Interviewer: The target is an archaeal protein, Large polyvalent protein associated domain-containing protein.

Target sequence: MCYRRVITLKRYEKMNNTPIAPQKKGFLEDKIRGFTSRARESIRSPVTRFFTEPLAYLAAYANAAYGHNASYVGIEGQEPNWGNPVVLAQTALPYVMELMSDSLRSRDAASGQPKKGAQILEYATTALQAVIVAGNALAALYYTPLTGGIMRTALDSTLGPGTSANLDSTIMQAYGVPPNPLVPAGIAAANFYALSERMGKK

Starting binder: DDDELDEDEREVLLKLIILLSRFRTAITEHFEYNQEEYDKIYGDGGDDEDRRRSRRFVFLFLYFRDFIFTYIIIKILKAVLK

Backbone model:
Amino acid sequence: MCYRRVITLKRYEKMNNTPIAPQKKGFLEDKIRGFTSRARESIRSPVTRFFTEPLAYLAAYANAAYGHNASYVGIEGQEPNWGNPVVLAQTALPYVMELMSDSLRSRDAASGQPKKGAQILEYATTALQAVIVAGNALAALYYTPLTGGIMRTALDSTLGPGTSANLDSTIMQAYGVPPNPLVPAGIAAANFYALSERMGKK
Amino acid sequence: DDDELDEDEREVLLKLIILLSRFRTAITEHFEYNQEEYDKIYGDGGDDEDRRRSRRFVFLFLYFRDFIFTYIIIKILKAVLK
């Protein structure tokens, strides 16, 4: 299956069609601009996305497995939590859904007929990733001392005293880990990267 | 309209439904396990109103995640059955 390795030579040619710089004037500027443009296109290409997306999700997963105490881990670490299904549902699952979507799109491209199956998978993947980004961004803010203090004050003011303390206790009961803003931040970042790369393709 | 799902698309989407359902089950078991472990360490502080209200609030929060899984499963299933 070559769906992620197909590179359109015509578009590659457009990206590499840099004007020949006049000799000395602007030579360095043209080289820097050309390198920056090629680097930006390389980062967003299907081939680069094929490697960087699984790395981003793997990093988010590893960060979550090690990092539920990262804000408190100086020299001492705790055993990684590799089996947490909540973390896997927010990292491995979106990536597997993207692979399934890409598989159907590759087949549709080979037949020359776009079909609804790939679109349904892509919509489902996008919906899941968007919810993961929103929920984990809020969680990262909630467990960051400054913004979390404001959010806890707002919760206690609107829903009554002790609400934030009860929420903190119940989150610990539900997830089995201490609060750590780096875990939801990493999960949000990986899903946002995957979403933005797919939306940026057009 | 005439773009009905073919057999391969139906198979892929049904596998996804199974995968999503397994994740919902695993998350539910994880939540139950963590609640049991928390109660062992800190004891059941009784069933006062604050603890019951906190459980309901977090249940609603986690329910939104389960709602998203359920919503996605239903949308896919409707497409498969059409």

Designer: All structures and outcomes here are computed, so a model's prediction, not an experiment, decides each verdict.

Interviewer: Would swapping in Glu9Gln, in the binder's first helix, improve our hit?

Designer: No, it's a predicted setback. Glu9 forms a salt bridge with the target's Arg107 and a hydrogen bond to its Gly117 backbone. Neutral glutamine gives up both and bonds to target Asp108 instead, apparently a poor trade. The starting binder remains the working design.

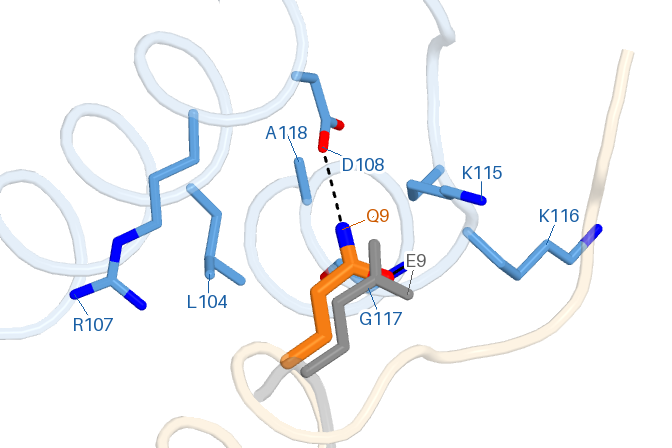
Glu9Gln near target Arg107, Asp108 and Gly117, with the old side chain gray, the new one orange and target residues blue. Each close-up shows one of several predicted models, with close polar atoms joined by dashes; the discussion ignores those that don't recur across predictions.

Interviewer: Do Glu9Met, Leu16Ala and Phe31Tyr, all in the first helix, weaken or strengthen the association?

Designer: They weaken it greatly in the model, so we drop them. Met9 lacks glutamate's polar bonds, and Ala16 is too short to fill leucine's place against target Met97 and Met100. Position 31 moves from target Ala174 to Val86, and the whole binder shifts, so blame is hard to assign.

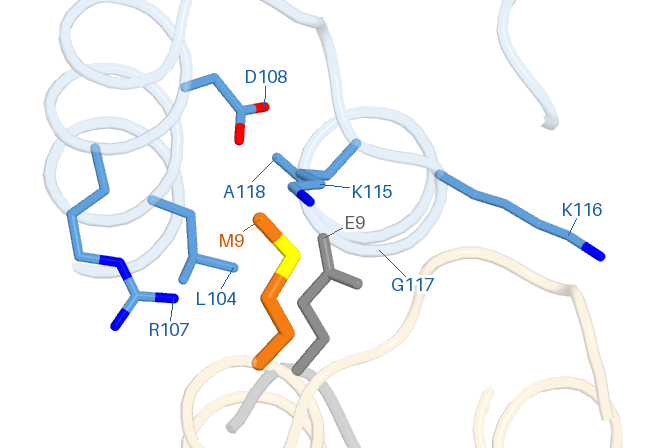
Glu9Met beside target Leu104, Arg107 and Gly117.

Interviewer: Do Ser54Asn, Phe59Lys and Arg65Tyr, in the second helix, represent an improvement?

Designer: Yes, a predicted improvement, and this mutant becomes the working design. Asn54 keeps a hydrogen bond to target Thr170 but loses serine's hold on Asn166. Position 59 has no lasting contact either way, and Tyr65, like the arginine, only grazes the target. Binder His30 and Asn34 gain backbone bonds to target Ala174 and Gln173 while other bonds disappear. The contacts offer no clear explanation.

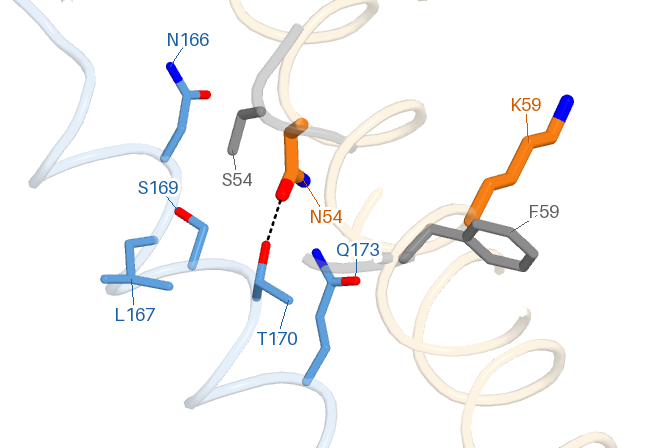
Ser54Asn and Phe59Lys, with target Asn166 and Thr170.

Interviewer: Is the mutant with Leu5Asn, Ala26Tyr, Phe31Trp and Val58His a stronger binder?

Designer: No, it's predicted to be far weaker, and we discard it. The model cannot place it reliably, so there are no new contacts to read. Previously, Leu5 in the opening loop rests on target Lys116, Ala26 on Pro85 and Phe31 on Ala174, while Val58 skims Thr170. The larger rings might crowd the interface, but that is a guess.

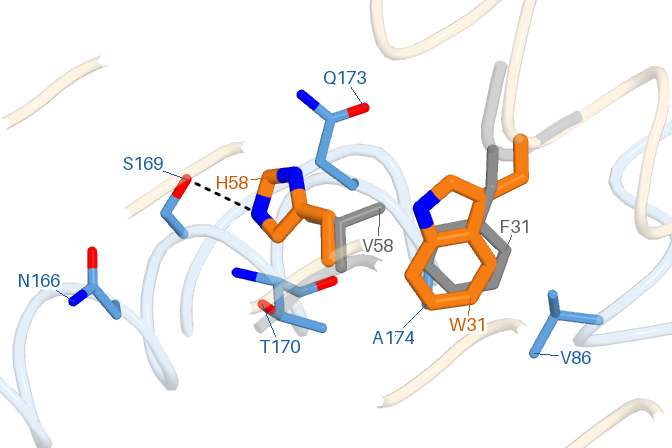
Phe31Trp and Val58His near target Val86, Thr170 and Ala174.

Interviewer: With Phe23Met, Asn34Gly, Gln35Ser and Ile41Glu along the first helix, does it bind less or more avidly?

Designer: About equally, by prediction, so the working design stays. Met23 trades phenylalanine's contacts with target Leu88 and Leu93 for Pro85, keeping Ala89. Gly34 loses the bond to target Gln173, which position 35 only brushes, and Glu41 lets go of target Val73. Perhaps methionine is greasy enough to substitute and the other contacts are peripheral.

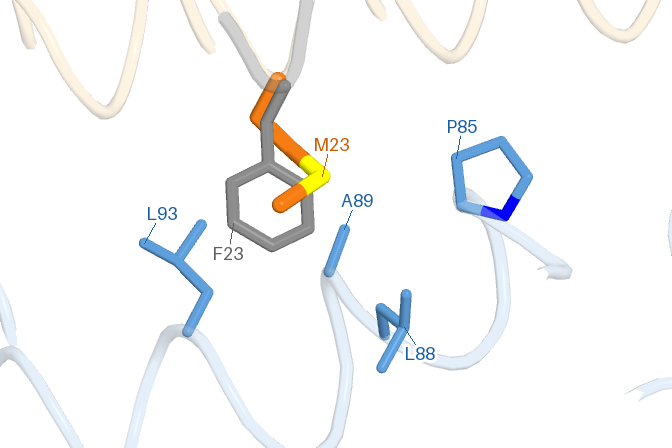
Phe23Met among target Pro85, Leu88, Ala89 and Leu93.

Interviewer: Would adopting Glu9Leu, Phe23Asn, Tyr65Asn and Ala79Gln improve the hit?

Designer: No, the model sees a large setback, so we leave them out. Leu9 cannot bond to the target's Gly117 backbone. Asn23 bonds to the backbone of target Pro85 but abandons Leu88 and Leu93. In the second helix, Asn65 loses its faint contacts and Gln79 reaches target Ile120. Mismatched polarity at 9 and 23 is a plausible cause, though neither is isolated.

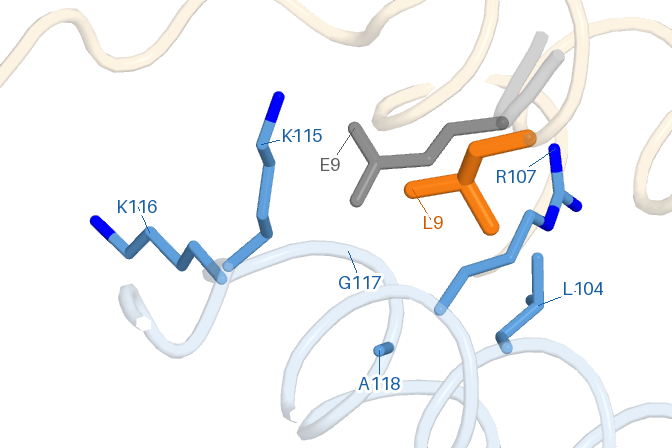
Glu9Leu beside target Leu104, Arg107 and Gly117.

Interviewer: Do Lys15Gly, Ala26Phe, Asp50Pro and Val58Ala weaken or strengthen the association?

Designer: They weaken it in the prediction and aren't kept. Phe26 lies against target Pro85 just as alanine does, and the other positions hardly meet the target, so contacts explain little. Gly15 and Pro50 could destabilize the first and second helices, since both residues tend to disrupt helical structure.

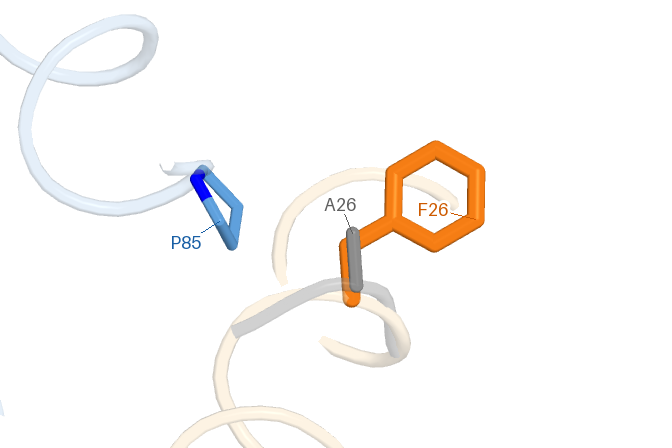
Ala26Phe next to target Pro85.

Interviewer: Do Phe31Tyr, Tyr38Met and Tyr42Asn, late in the first helix, improve binding?

Designer: No, predicted binding is neither better nor worse, and we keep the working design. Tyr31 retains target Ala174 and adds Gln173, which Met38 releases. Position 42 has no stable contact before or after. Tyrosine seems acceptable at 31, which casts suspicion on its companions in the earlier mutant, Glu9Met and Leu16Ala.

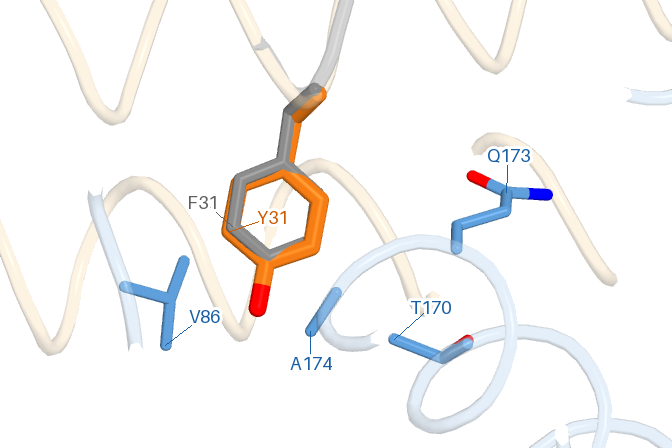
Phe31Tyr near target Gln173 and Ala174.

Interviewer: Is Leu19Phe, midway along the first helix, a stronger binder?

Designer: No, it's modelled as weaker, so leucine stays. The ring keeps target Leu93 and adds Val96, but binder Leu16 loses target Leu121, and binder Asn54 loses its bond to Thr170. The extra bulk may nudge the binder out of place, costing more than the new contact returns.

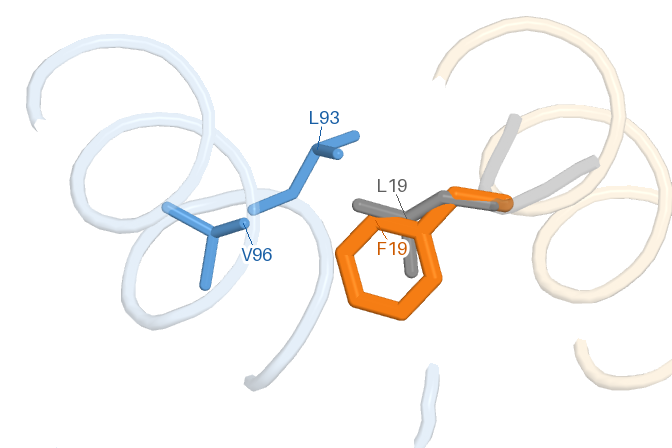
Leu19Phe against target Leu93 and Val96.

Interviewer: Does Asn54His, in the second helix, bind less or more avidly?

Designer: More avidly, the model predicts, and it becomes the working design. Where asparagine bonds to target Thr170, histidine bonds to Ser169 and Gln173 and rests against Ser169. Binder Phe57 also gains target Thr163. This swap stands alone, so it earns the credit. A ring that can both donate and accept hydrogen bonds probably suits this polar face of the target's helix.

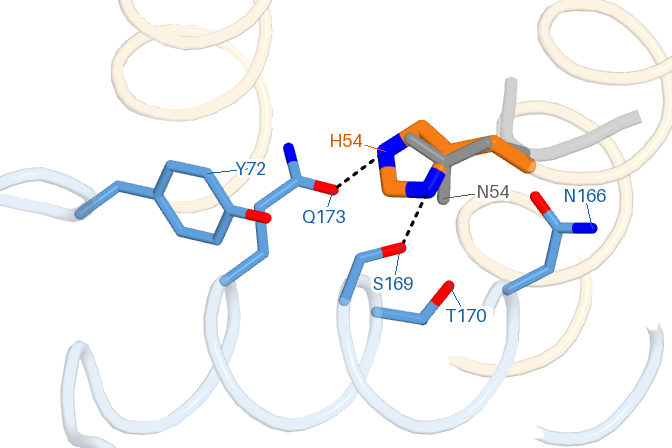
Asn54His with target Ser169, Thr170 and Gln173.

Interviewer: Would bringing in Leu13Ile, Phe23Trp and Arg53Asn improve our hit?

Designer: No, that's a computed setback, and we pass on it. Ile13 holds target Ile120 but loses Leu121. Trp23 preserves phenylalanine's packing and adds a bond to the target's Pro85 backbone. In the second helix, Asn53 loses arginine's bond to the backbone of target Pro161 and hardly reaches Asn166. Reduced reach at 13 or 53 is the likelier cost.

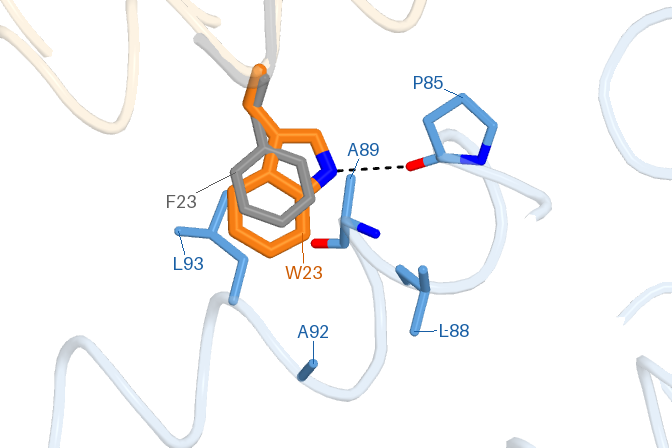
Phe23Trp among target Pro85, Leu88, Ala89 and Leu93.

Interviewer: Does Arg53Lys alone weaken or strengthen the association?

Designer: Neither, as modelled, so arginine stays. Lysine, also long and positive, reproduces the bond to target Pro161 and the packing against Asn166. Binder Glu9 loses its salt bridge to target Arg107 with no evident penalty, suggesting that this bridge is only part of glutamate's value.

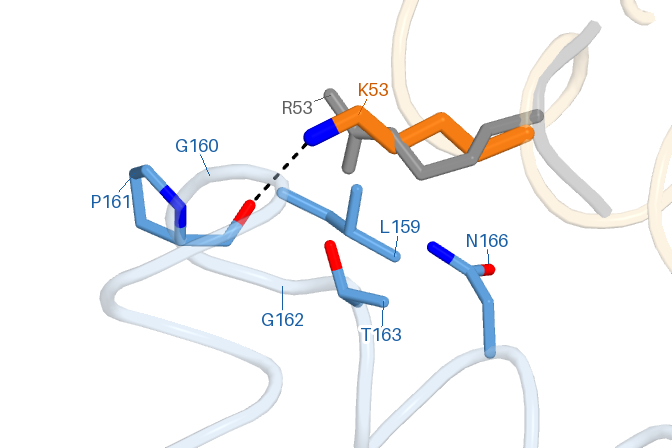
Arg53Lys near target Pro161 and Asn166.

Interviewer: Do Val12Gln, Val58Leu and Phe64Leu represent an improvement?

Designer: No, binding is predicted to be much the same, and they aren't retained. In the first helix, Gln12 keeps target Leu104 but loses Met100. In the second, Leu58 adds target Ala174 to Thr170, while Leu64 falls away from Val131. The gain may offset the losses, or these contacts may matter little.

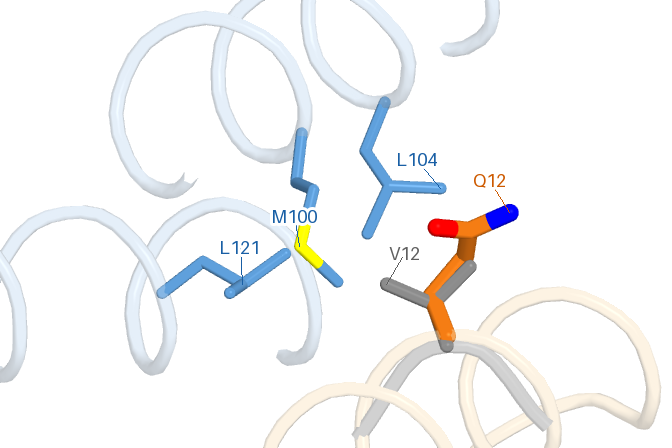
Val12Gln near target Met100 and Leu104.

Interviewer: Is the mutant with Asp8Gly, Leu13Gln, Phe31Val and Phe61Val a stronger binder?

Designer: No, it's expected to be much weaker, and we set it aside. Gly8 forfeits the salt bridge to target Arg107. Polar Gln13 leaves target Ile120 and Leu121 for the Gly117 backbone, and binder Glu9 loses its polar bonds. Val31 no longer reaches target Val86 or Ala174, and Val61, in the second helix, keeps Thr170 but loses Leu167 and Ile171. So much lost hydrophobic packing probably adds up.

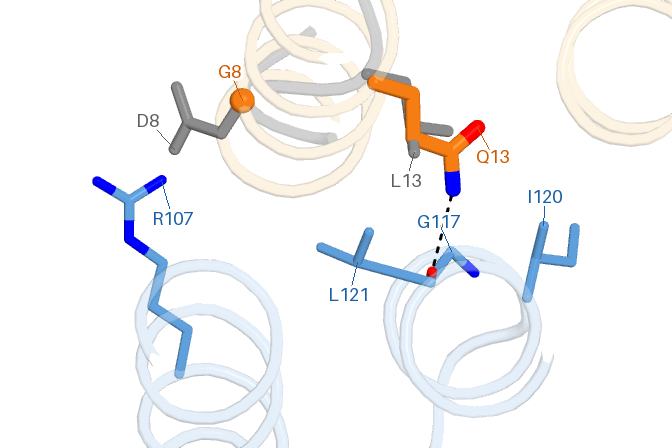
Leu13Gln and Asp8Gly with target Arg107, Gly117, Ile120 and Leu121.

Interviewer: With Asp6Arg, Leu13Met and His30Arg, does it bind less or more avidly?

Designer: Equally avidly in the model, so nothing carries forward. In the opening loop, Arg6 trades salt bridges with target Arg107 and Lys115 for one with Asp108. That patch carries both charges, which may explain the tolerance. Met13 still covers target Ile120 and Leu121. Arg30 loses histidine's backbone bonds to target Gln173 and Ala174, but keeps Pro85 and adds Asn84.

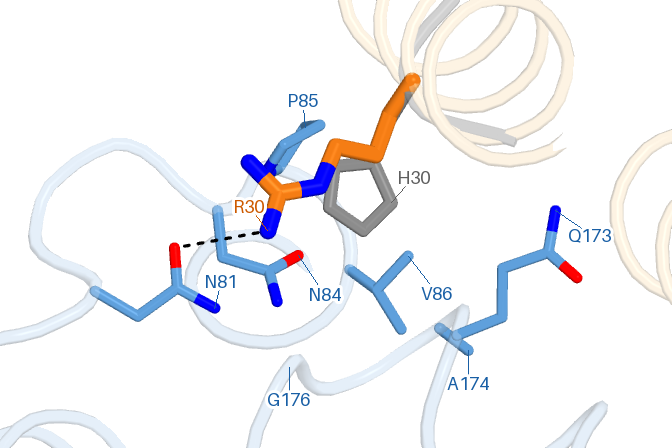
His30Arg near target Asn84, Pro85, Gln173 and Ala174.

Interviewer: Would switching to Asn34Gly, Arg53Lys, Ile72Leu and Lys75Phe improve the hit?

Designer: Yes, a predicted improvement, giving a new working design. Late in the second helix, Lys75 has no lasting partner, whereas Phe75 settles against target Ile120 and Tyr123. Leu72 keeps target Ala124 and Leu128, Lys53 adds a bond to target Thr163, and Gly34 gives up its bond to Gln173. Since Arg53Lys alone is neutral, the new aromatic packing is an attractive explanation, but no mutant isolates it.

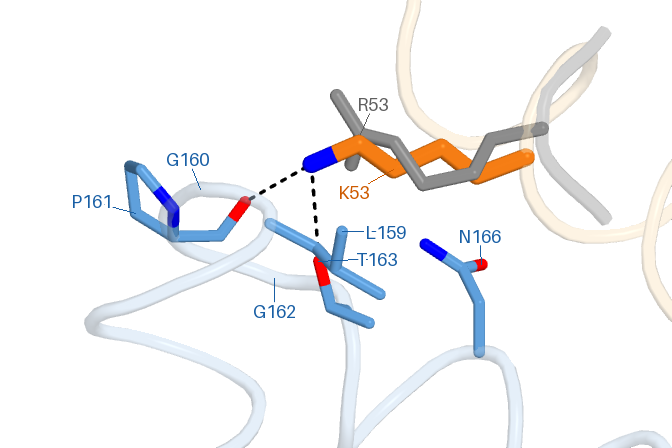
Arg53Lys with target Pro161, Thr163 and Asn166.

Interviewer: Does Ile68Val, in the second helix, weaken or strengthen the association?

Designer: It does neither in the prediction, so isoleucine stays. Ile68 sits against target Val131, while the shorter valine only brushes Val131 and Leu128. A snug fit here seems to contribute little.

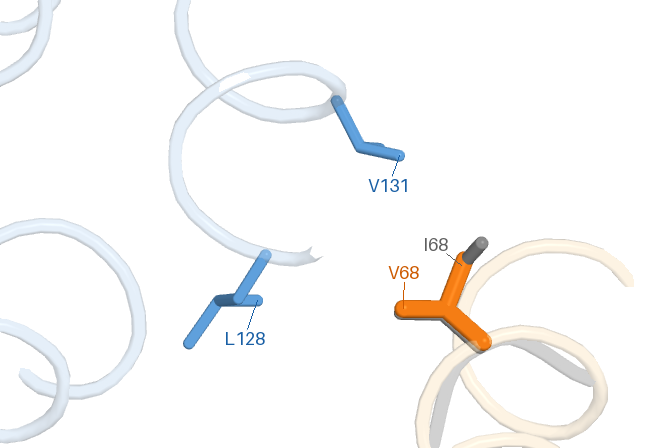
Ile68Val near target Leu128 and Val131.

Interviewer: Which design comes out best overall?

Designer: The working design, carrying Asn34Gly, Arg53Lys, Ser54His, Phe59Lys, Arg65Tyr, Ile72Leu and Lys75Phe relative to the start. Its interface is modelled confidently, and it is predicted to bind far better than the starting binder.

Final binder: DDDELDEDEREVLLKLIILLSRFRTAITEHFEYGQEEYDKIYGDGGDDEDRRKHRRFVKLFLYFYDFIFTYLIIFILKAVLK

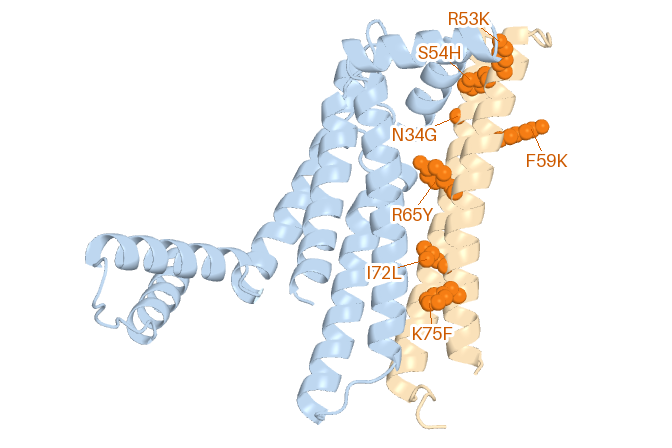
The final complex, with the target pale blue, the binder pale orange and side chains that differ from the start as orange spheres.

Interviewer: What does this target want from a binder?

Designer: The predictions favor a hydrophobic face with polar anchors. On the binder's first helix, that means leucine or methionine at 13 for target Ile120 and Leu121, Leu16 against Met97 and Met100, Leu19 against Leu93, a large nonpolar side chain at 23 and phenylalanine or tyrosine at 31. On the second helix, they favor Phe61 over target Leu167 and Ile171, and probably Phe75 against Ile120 and Tyr123. Much of this is inferred from combined swaps.

The clearest polar preferences are Glu9, facing target Arg107 and the Gly117 backbone, and His54, bonding to target Ser169 and Gln173. A long, positive residue at 53 reaches the target's Pro161 backbone, while positions 34 and 68 look forgiving.

The predictions disfavor replacing Glu9 with a neutral residue or enlarging Leu19. More tentatively, they argue against large rings at 26, glycine at 15, proline at 50, and small or polar residues at 13, 16, 23 and 61.